Interviewer: Which surface of the target, a Clostridium DUF3908 family protein, does this nanobody cover?

Designer: A helical face near the N-terminus and the loops beside it, rich in aromatic side chains. Nothing here is measured; structures and outcomes alike are computed.

Interviewer: Both chains are numbered sequentially, without antibody conventions.

The target is: MEINFEELYNVFKAKSAWDSNYKKEYTLFNGIKKLIDVEAIKAIYPKNLFVEEENLKVIILTDTSICLFELLDSNKLNGFCTSRGSIGSLNIDMDCEYRGNNQLEIKFYDKESIILNGEKDTNEYYRDKMNEKIREIFKELS

The starting nanobody is: DVQLVESGGGLVQPGGSLRLSCAASESSVEDYIMAWYRQGPGEQRELVAVIFPDGSIYYADSVKGRFTISRDNAKNMVYLLMSNLRPEDTAVYYCNRIFSNPWGQGTQVTVSS

Folding the sequences together gives this model.
């Protein structure tokens, strides 16, 4: 079973009862449900998952689009969706050794790049899973 | 990289109790978000209970008040104590780390009147 919308939603729902910081992530996922058909999601990447002091940034791929969402202060959801055709290049730096790190740069023609990095985007316990997800995202977009 | 082995399932009458066990071989269960899931016949797998590294606990509404998740860090074990079992609790139960790799075999729980 992979990182997906339902699992992330359940984790943030569960934790929000104990920790107000997780209430923000739960609010973010509720907001995304209002904007994106969950059944249309082909891949999801939770940048800064379980990284203290960083905002969670949720990257979502559909058949036609790549989106990024985050919750700003005061319960403000901010984000964008753009066509996959707006991607100019995918640059991957993959460490091929056992449990090696992956970095993927998604370069757009008209927006700042999105950088995915397994070691930076989560805590030490979930790095391998995030690196699996980075490879999944590369396959999905290429 | 972590082996999780579920055990403790069986046949039980309605109103009965069972304790499921989940043994981890390599990684400390206290460092991960650990969960029990279940899958009934023809159903999608659903989350049942979660225990977080800091000890916070979540239960699905359908089992709240009847099931108890716990862990024993010294033995590297996670448990699910199921009380007041109902026919609708019949399922294969799986222990896993949240966002885990492939599922194990699970342990069958059958509640039969």
């Amino acid at each position: 079973m992979e990182i997906n919308f339902e699992e992330l939603y359940n984790v943030f729902k569960a934790k929000s009862a104990w920790d107000s910081n997780y209430k923000k992530e739960y609010t973010l996922f509720n907001g995304i449900k209002k904007l994106i058909d969950v059944e249309a999601i082909k891949a999801i990447y939770p940048k800064n998952l379980f990284v203290e002091e960083e905002n969670l940034k949720v990257i979502i791929l559909t058949d036609t689009s790549i989106c990024l969402f985050e919750l700003l202060d005061s319960n403000k959801l901010n984000g964008f969706c753009t066509s996959r055709g707006s991607i100019g290049s995918l640059n991957i730096d993959m460490d091929c050794e056992y449990r090696g790190n992956n970095q993927l740069e998604i370069k757009f023609y008209d927006k700042e790049s999105i950088i995915l990095n397994g070691e930076k985007d989560t805590n030490e316990y979930y790095r391998d899973k995030m690196n699996e997800k980075i490879r999944e995202i590369f396959k999905e977009l290429s | 990289d972590v082996q999780l082995v579920e055990s403790g399932g069986g046949l039980v009458q309605p109103g009965g109790s069972l304790r499921l066990s989940c043994a981890a071989s390599e990684s400390s269960v206290e460092d991960y978000i650990m969960a029990w899931y279940r899958q009934g016949p023809g159903e999608q797998r659903e989350l049942v209970a979660v225990i977080f590294p800091d000890g916070s606990i979540y239960y699905a509404d359908s089992v709240k008040g009847r099931f108890t998740i716990s862990r024993d860090n010294a033995k590297n074990m996670v448990y699910l104590l199921m009380s007041n079992l109902r026919p609708e609790d019949t399922a294969v139960y799986y222990c896993n780390r949240i966002f885990s790799n492939p599922w194990g075999q699970g342990t069958q729980v059958t509640v039969s009147s």

Does the first trial, Asp31Asn in CDR1, improve binding?

Designer: Yes, it is a predicted improvement and becomes the working design. Both side chains hydrogen-bond to and rest against the target's Tyr125, so the contacts don't explain the gain. A neutral amide may be cheaper to shield from water than a carboxylate.

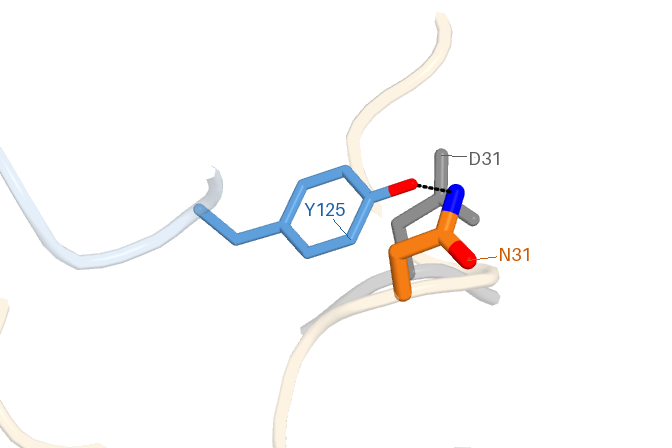
Asp31Asn beside Tyr125, with the old side chain gray, the new one orange and target residues blue. These views use one predicted model apiece and draw its polar contacts as dashes; the text goes by what most predictions agree on, which may be fewer bonds.

Interviewer: Is complex formation favoured by Asn31Tyr/Ile98Leu, in CDR1 and CDR3?

Designer: It is predicted to be strongly disfavoured, with no reliable placement of the binder. In the working design, Asn31 bonds to the target's Tyr125, and Ile98 lies against its Met1 and Val11. Either added bulk or altered branching could be responsible.

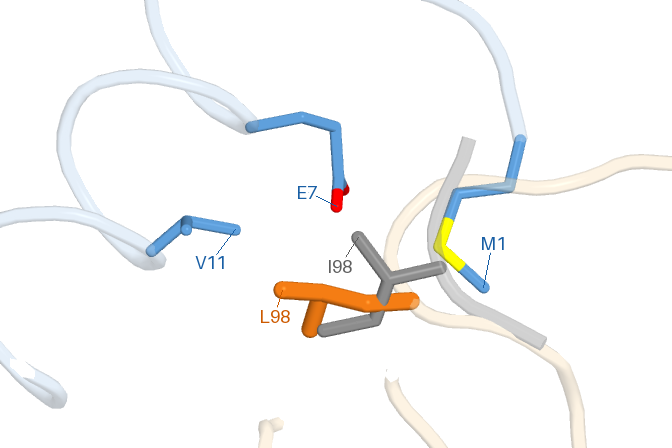
Ile98Leu near the target's Met1, Glu7 and Val11, overlaid on the earlier pose.

Interviewer: What does Asn101Asp, in CDR3, do to the strength of the complex?

Designer: Nothing notable in the prediction, so Asn101 stays. Both residues only graze the target's Met1, which may be why the added charge matters little.

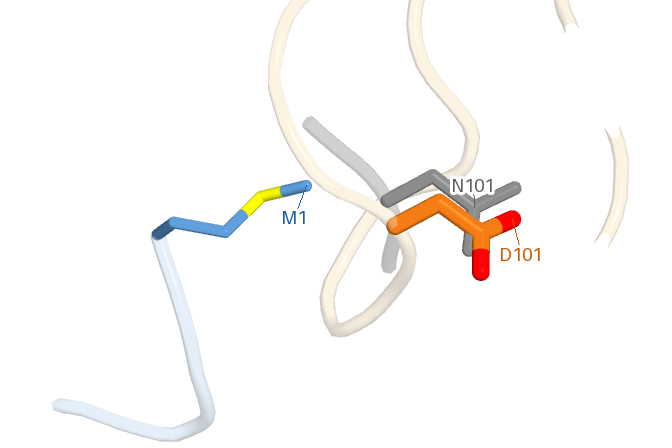
Asn101Asp beside the target's Met1.

Interviewer: Does Phe52Gln/Ile57Leu, in CDR2, bring stronger binding?

Designer: No, predicted binding weakens greatly, and the pose becomes uncertain. Phe52 normally covers the target's Ala14 and Lys15, while Ile57 bonds to its Trp18 through the backbone. Leucine could keep such a bond, so I suspect the lost ring, though this pair cannot establish that.

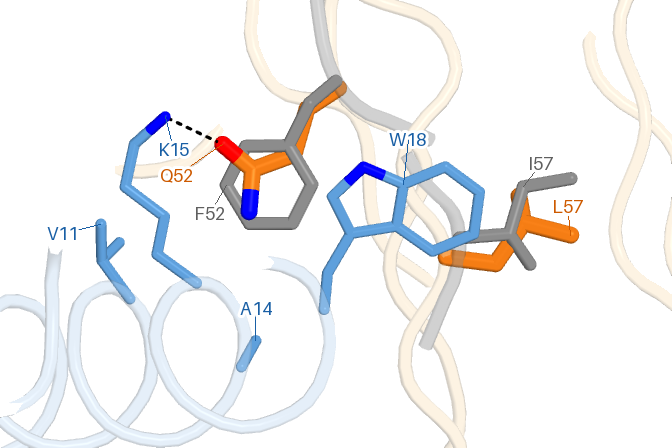
Phe52Gln/Ile57Leu near the target's Val11, Ala14, Lys15 and Trp18.

Interviewer: Is Ile98Tyr alone an improvement?

Designer: No, it is a predicted regression, without a dependable pose. The space Ile98 occupies against the target's Met1 and Val11 may be too tight for a large ring.

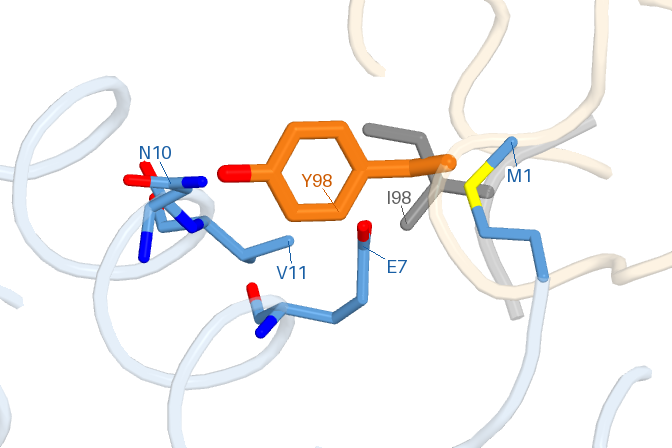
Ile98Tyr near the target's Met1, Glu7, Asn10 and Val11, overlaid on the earlier pose.

Interviewer: Does Ser100Leu, in CDR3, favour or disfavour the complex?

Designer: It favours it in the model and joins the working design. Ser100 makes a backbone-to-backbone hydrogen bond with the target's Met1; leucine instead settles against its Tyr126 and Lys129, and the binder's Ile98 also loses touch with Met1. Covering an aromatic ring and, presumably, lysine's hydrocarbon stem seems to outweigh those losses.

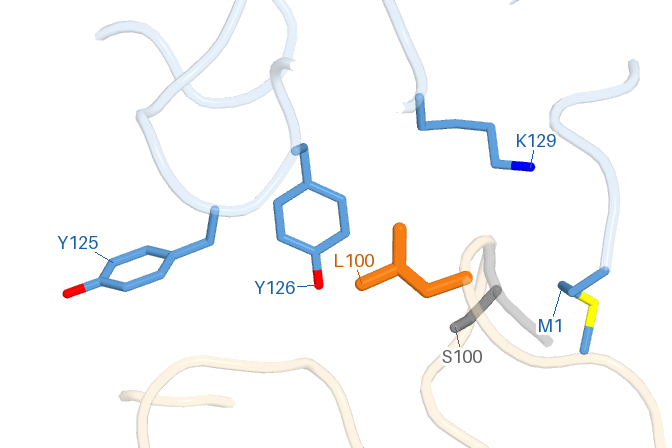
Ser100Leu among the target's Met1, Tyr125, Tyr126 and Lys129.

Interviewer: How does Ile33Pro/Leu100Lys, in CDR1 and CDR3, affect the complex?

Designer: It weakens it sharply in the prediction, leaving no trustworthy pose. Ile33 rests on the target's Phe50 and makes a backbone hydrogen bond to its Tyr126. Proline restricts the backbone and lacks an amide hydrogen, while lysine brings positive charge toward the target's Lys129. Either could hurt.

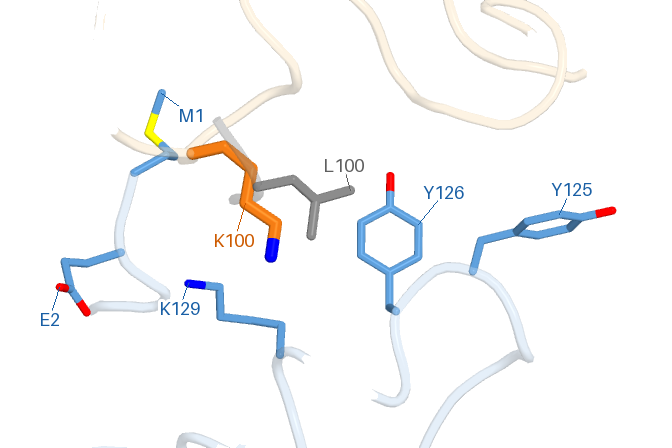
Leu100Lys near the target's Met1, Tyr126 and Lys129, overlaid on the earlier pose.

Interviewer: Does Leu100Arg by itself bind more strongly than the working design?

Designer: No, expected binding is far weaker, and the binder's position is unresolved. Arginine replaces leucine's nonpolar contact with the target's Tyr126 and Lys129 with a long, charged side chain. Repulsion from Lys129 would fit both this and the lysine variant.

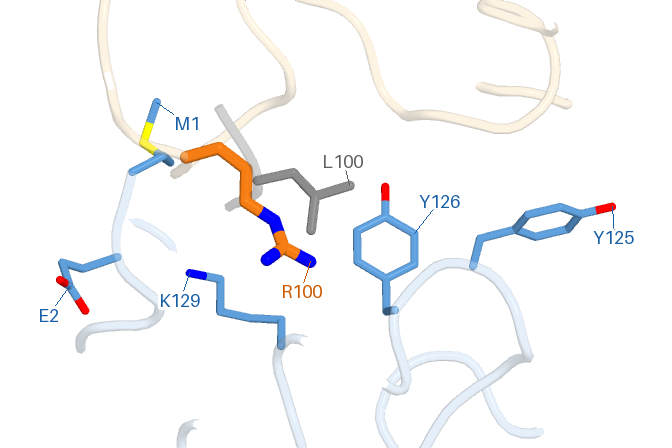
Leu100Arg near the target's Met1, Tyr126 and Lys129, overlaid on the earlier pose.

Interviewer: Does Phe52Leu represent an improvement?

Designer: No, it is a large predicted regression, with no convincing pose. Leucine is still hydrophobic, so the patch over the target's Ala14 and Lys15 probably needs the ring's breadth and flatness.

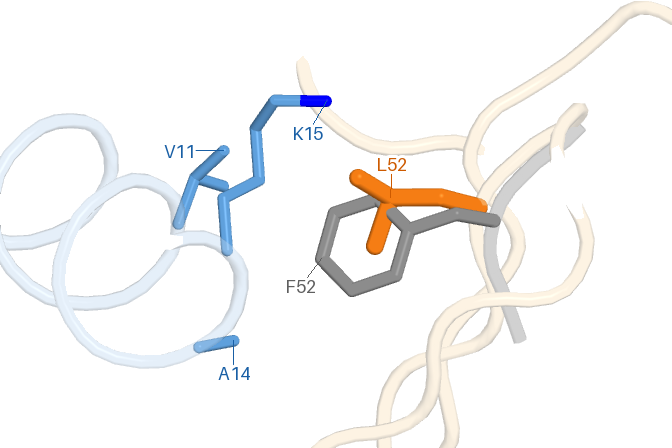
Phe52Leu near the target's Val11, Ala14 and Lys15.

Interviewer: Is the complex favoured by Ser56Ile/Asn101Tyr, in CDR2 and CDR3?

Designer: It is computed to be disfavoured, so neither is adopted. Ser56 hydrogen-bonds to the target's Lys15 and lies against both it and Trp18; isoleucine keeps only Trp18. Asn101 has a backbone bond to the target's Met1 in the current working design, whereas tyrosine merely brushes it. The two effects can't be separated.

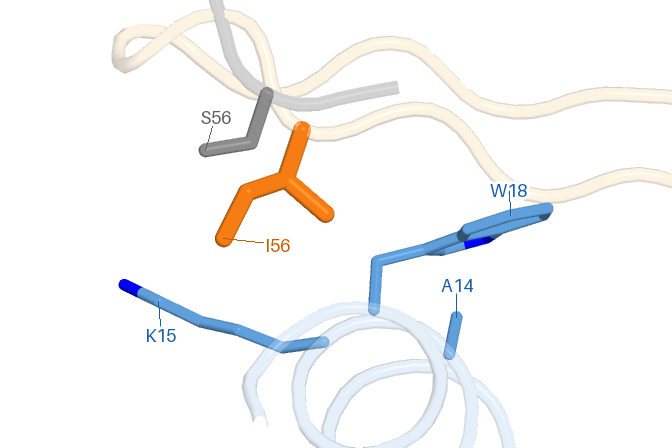
Ser56Ile beside the target's Ala14, Lys15 and Trp18.

Interviewer: What does Tyr32Trp/Phe52Leu, in CDR1 and CDR2, do to binding strength?

Designer: It greatly reduces predicted strength, and no pose is credible. Tyr32 normally sits against the target's Tyr125 and Tyr126. Phe52Leu is already very damaging alone, so we learn only that tryptophan doesn't rescue it.

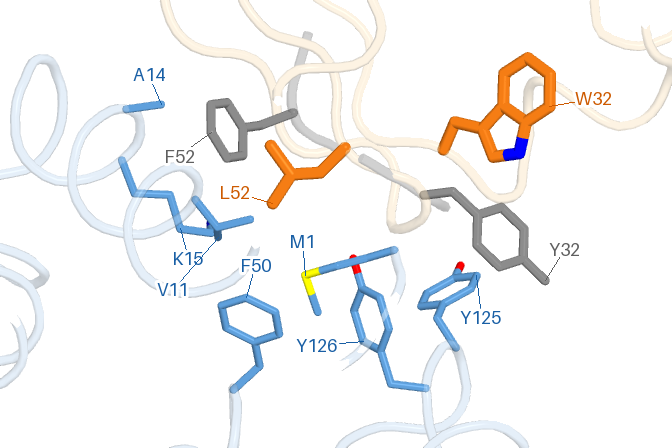
Tyr32Trp/Phe52Leu near the target's Ala14, Lys15, Tyr125 and Tyr126.

Interviewer: Does Phe52Gln alone give stronger binding?

Designer: No, modelled binding is much weaker, again without a settled pose. Glutamine is polar and flexible, apparently a poor cover for the target's Ala14 and Lys15. This substitution could account for the earlier loss with Ile57Leu.

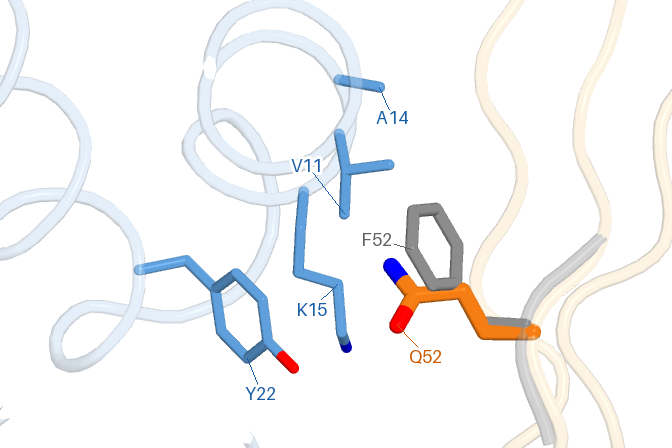
Phe52Gln near the target's Val11, Ala14, Lys15 and Tyr22, overlaid on the earlier pose.

Interviewer: Is Ser56Ile/Ile98Val an improvement?

Designer: Yes, a predicted improvement, and both enter the working design. Ile56 gives up serine's hydrogen bond but lies against the target's Lys15 and Trp18. Val98 trades isoleucine's packing against Val11 for glancing contacts with the target's Met1, Glu7, Val11 and Tyr126, and the binder's Phe52 now reaches Tyr22. A smaller residue at 98 may let the binder settle differently, but neither substitution is tested alone.

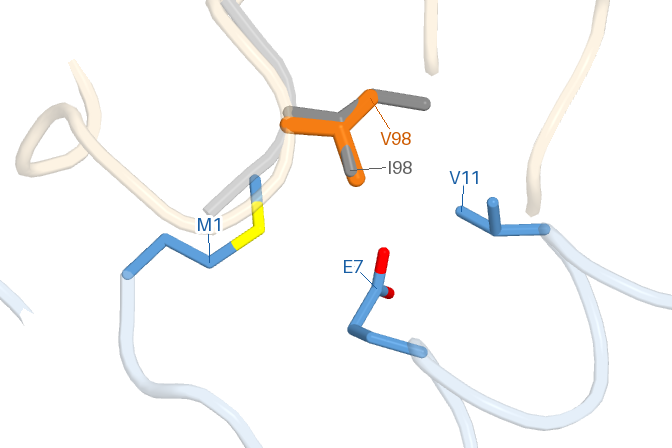
Ile98Val near the target's Met1, Glu7 and Val11.

Interviewer: Does Phe52Leu/Phe99Leu, in CDR2 and CDR3, favour complex formation?

Designer: No, the model strongly disfavours it. Leu52 loses the target's Ala14 and Tyr22 and scarcely reaches Lys15. Leu99 retains phenylalanine's contacts with the target's Ile3, Glu7, Leu8, Val11 and Phe50, but not Tyr126. The binder also loses Ile33's backbone bond to Tyr126, Asp54's salt bridge to Lys15 and Ile56's contact with Lys15. The interface seems to loosen broadly, though with Phe52Leu present, the cost of Phe99Leu is unknown.

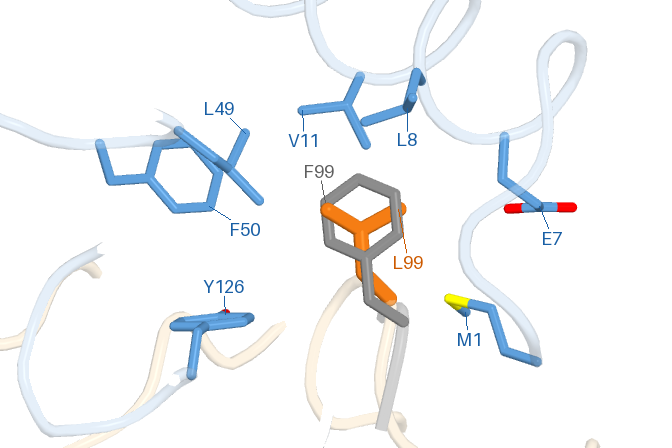
Phe99Leu among the target's Glu7, Leu8, Val11, Phe50 and Tyr126.

Interviewer: What does Asn31Asp, restoring the starting residue, do to the complex?

Designer: It weakens it greatly in the prediction, so Asn31 stays. Aspartate still touches the target's Tyr125 but loses the hydrogen bond. The binder's Phe52 leaves Tyr22, while its Ile57 regains a backbone bond to Trp18. As in the first trial, the neutral amide seems better suited here.

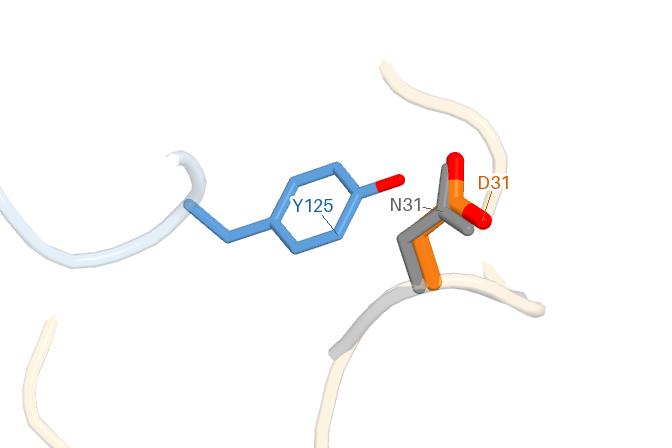
Asn31Asp beside the target's Tyr125.

Interviewer: Which design comes out best overall?

Designer: The one carrying Asp31Asn/Ser56Ile/Ile98Val/Ser100Leu. It is predicted to bind far better than the start, with moderate confidence in the modelled interface.

Its sequence is: DVQLVESGGGLVQPGGSLRLSCAASESSVENYIMAWYRQGPGEQRELVAVIFPDGIIYYADSVKGRFTISRDNAKNMVYLLMSNLRPEDTAVYYCNRVFLNPWGQGTQVTVSS

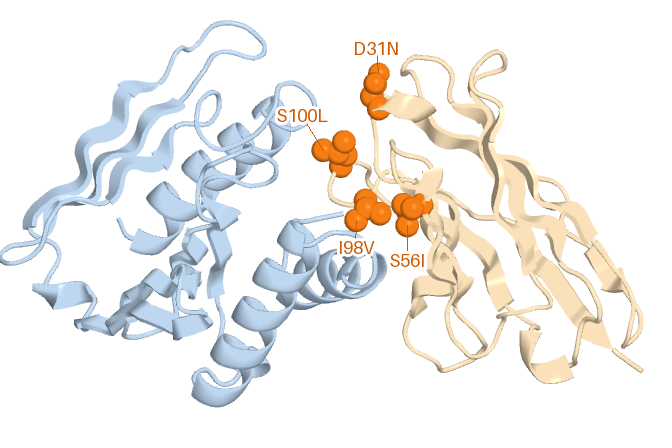
The final complex, with the target pale blue, the binder pale orange and side chains that differ from the start as orange spheres.

Interviewer: What does this target want from a binder?

Designer: The predictions favour phenylalanine at binder position 52, over the target's Ala14, Lys15 and Tyr22; neutral asparagine at 31, against Tyr125; and leucine at 100, against Tyr126 and Lys129. Isoleucine at 56 and valine at 98 are supported only as a pair.

Other binder contacts look worth keeping, though none is tested alone: Phe99 in the target's largely hydrophobic patch around Leu8, Val11 and Phe50, Tyr32 and Ile33 by Tyr126, Asp54's salt bridge to Lys15, and framework Tyr37's hydrogen bond to Glu7.

The predictions argue against losing the ring at 52, negative charge at 31, a bulky ring at 98 and positive charge at 100.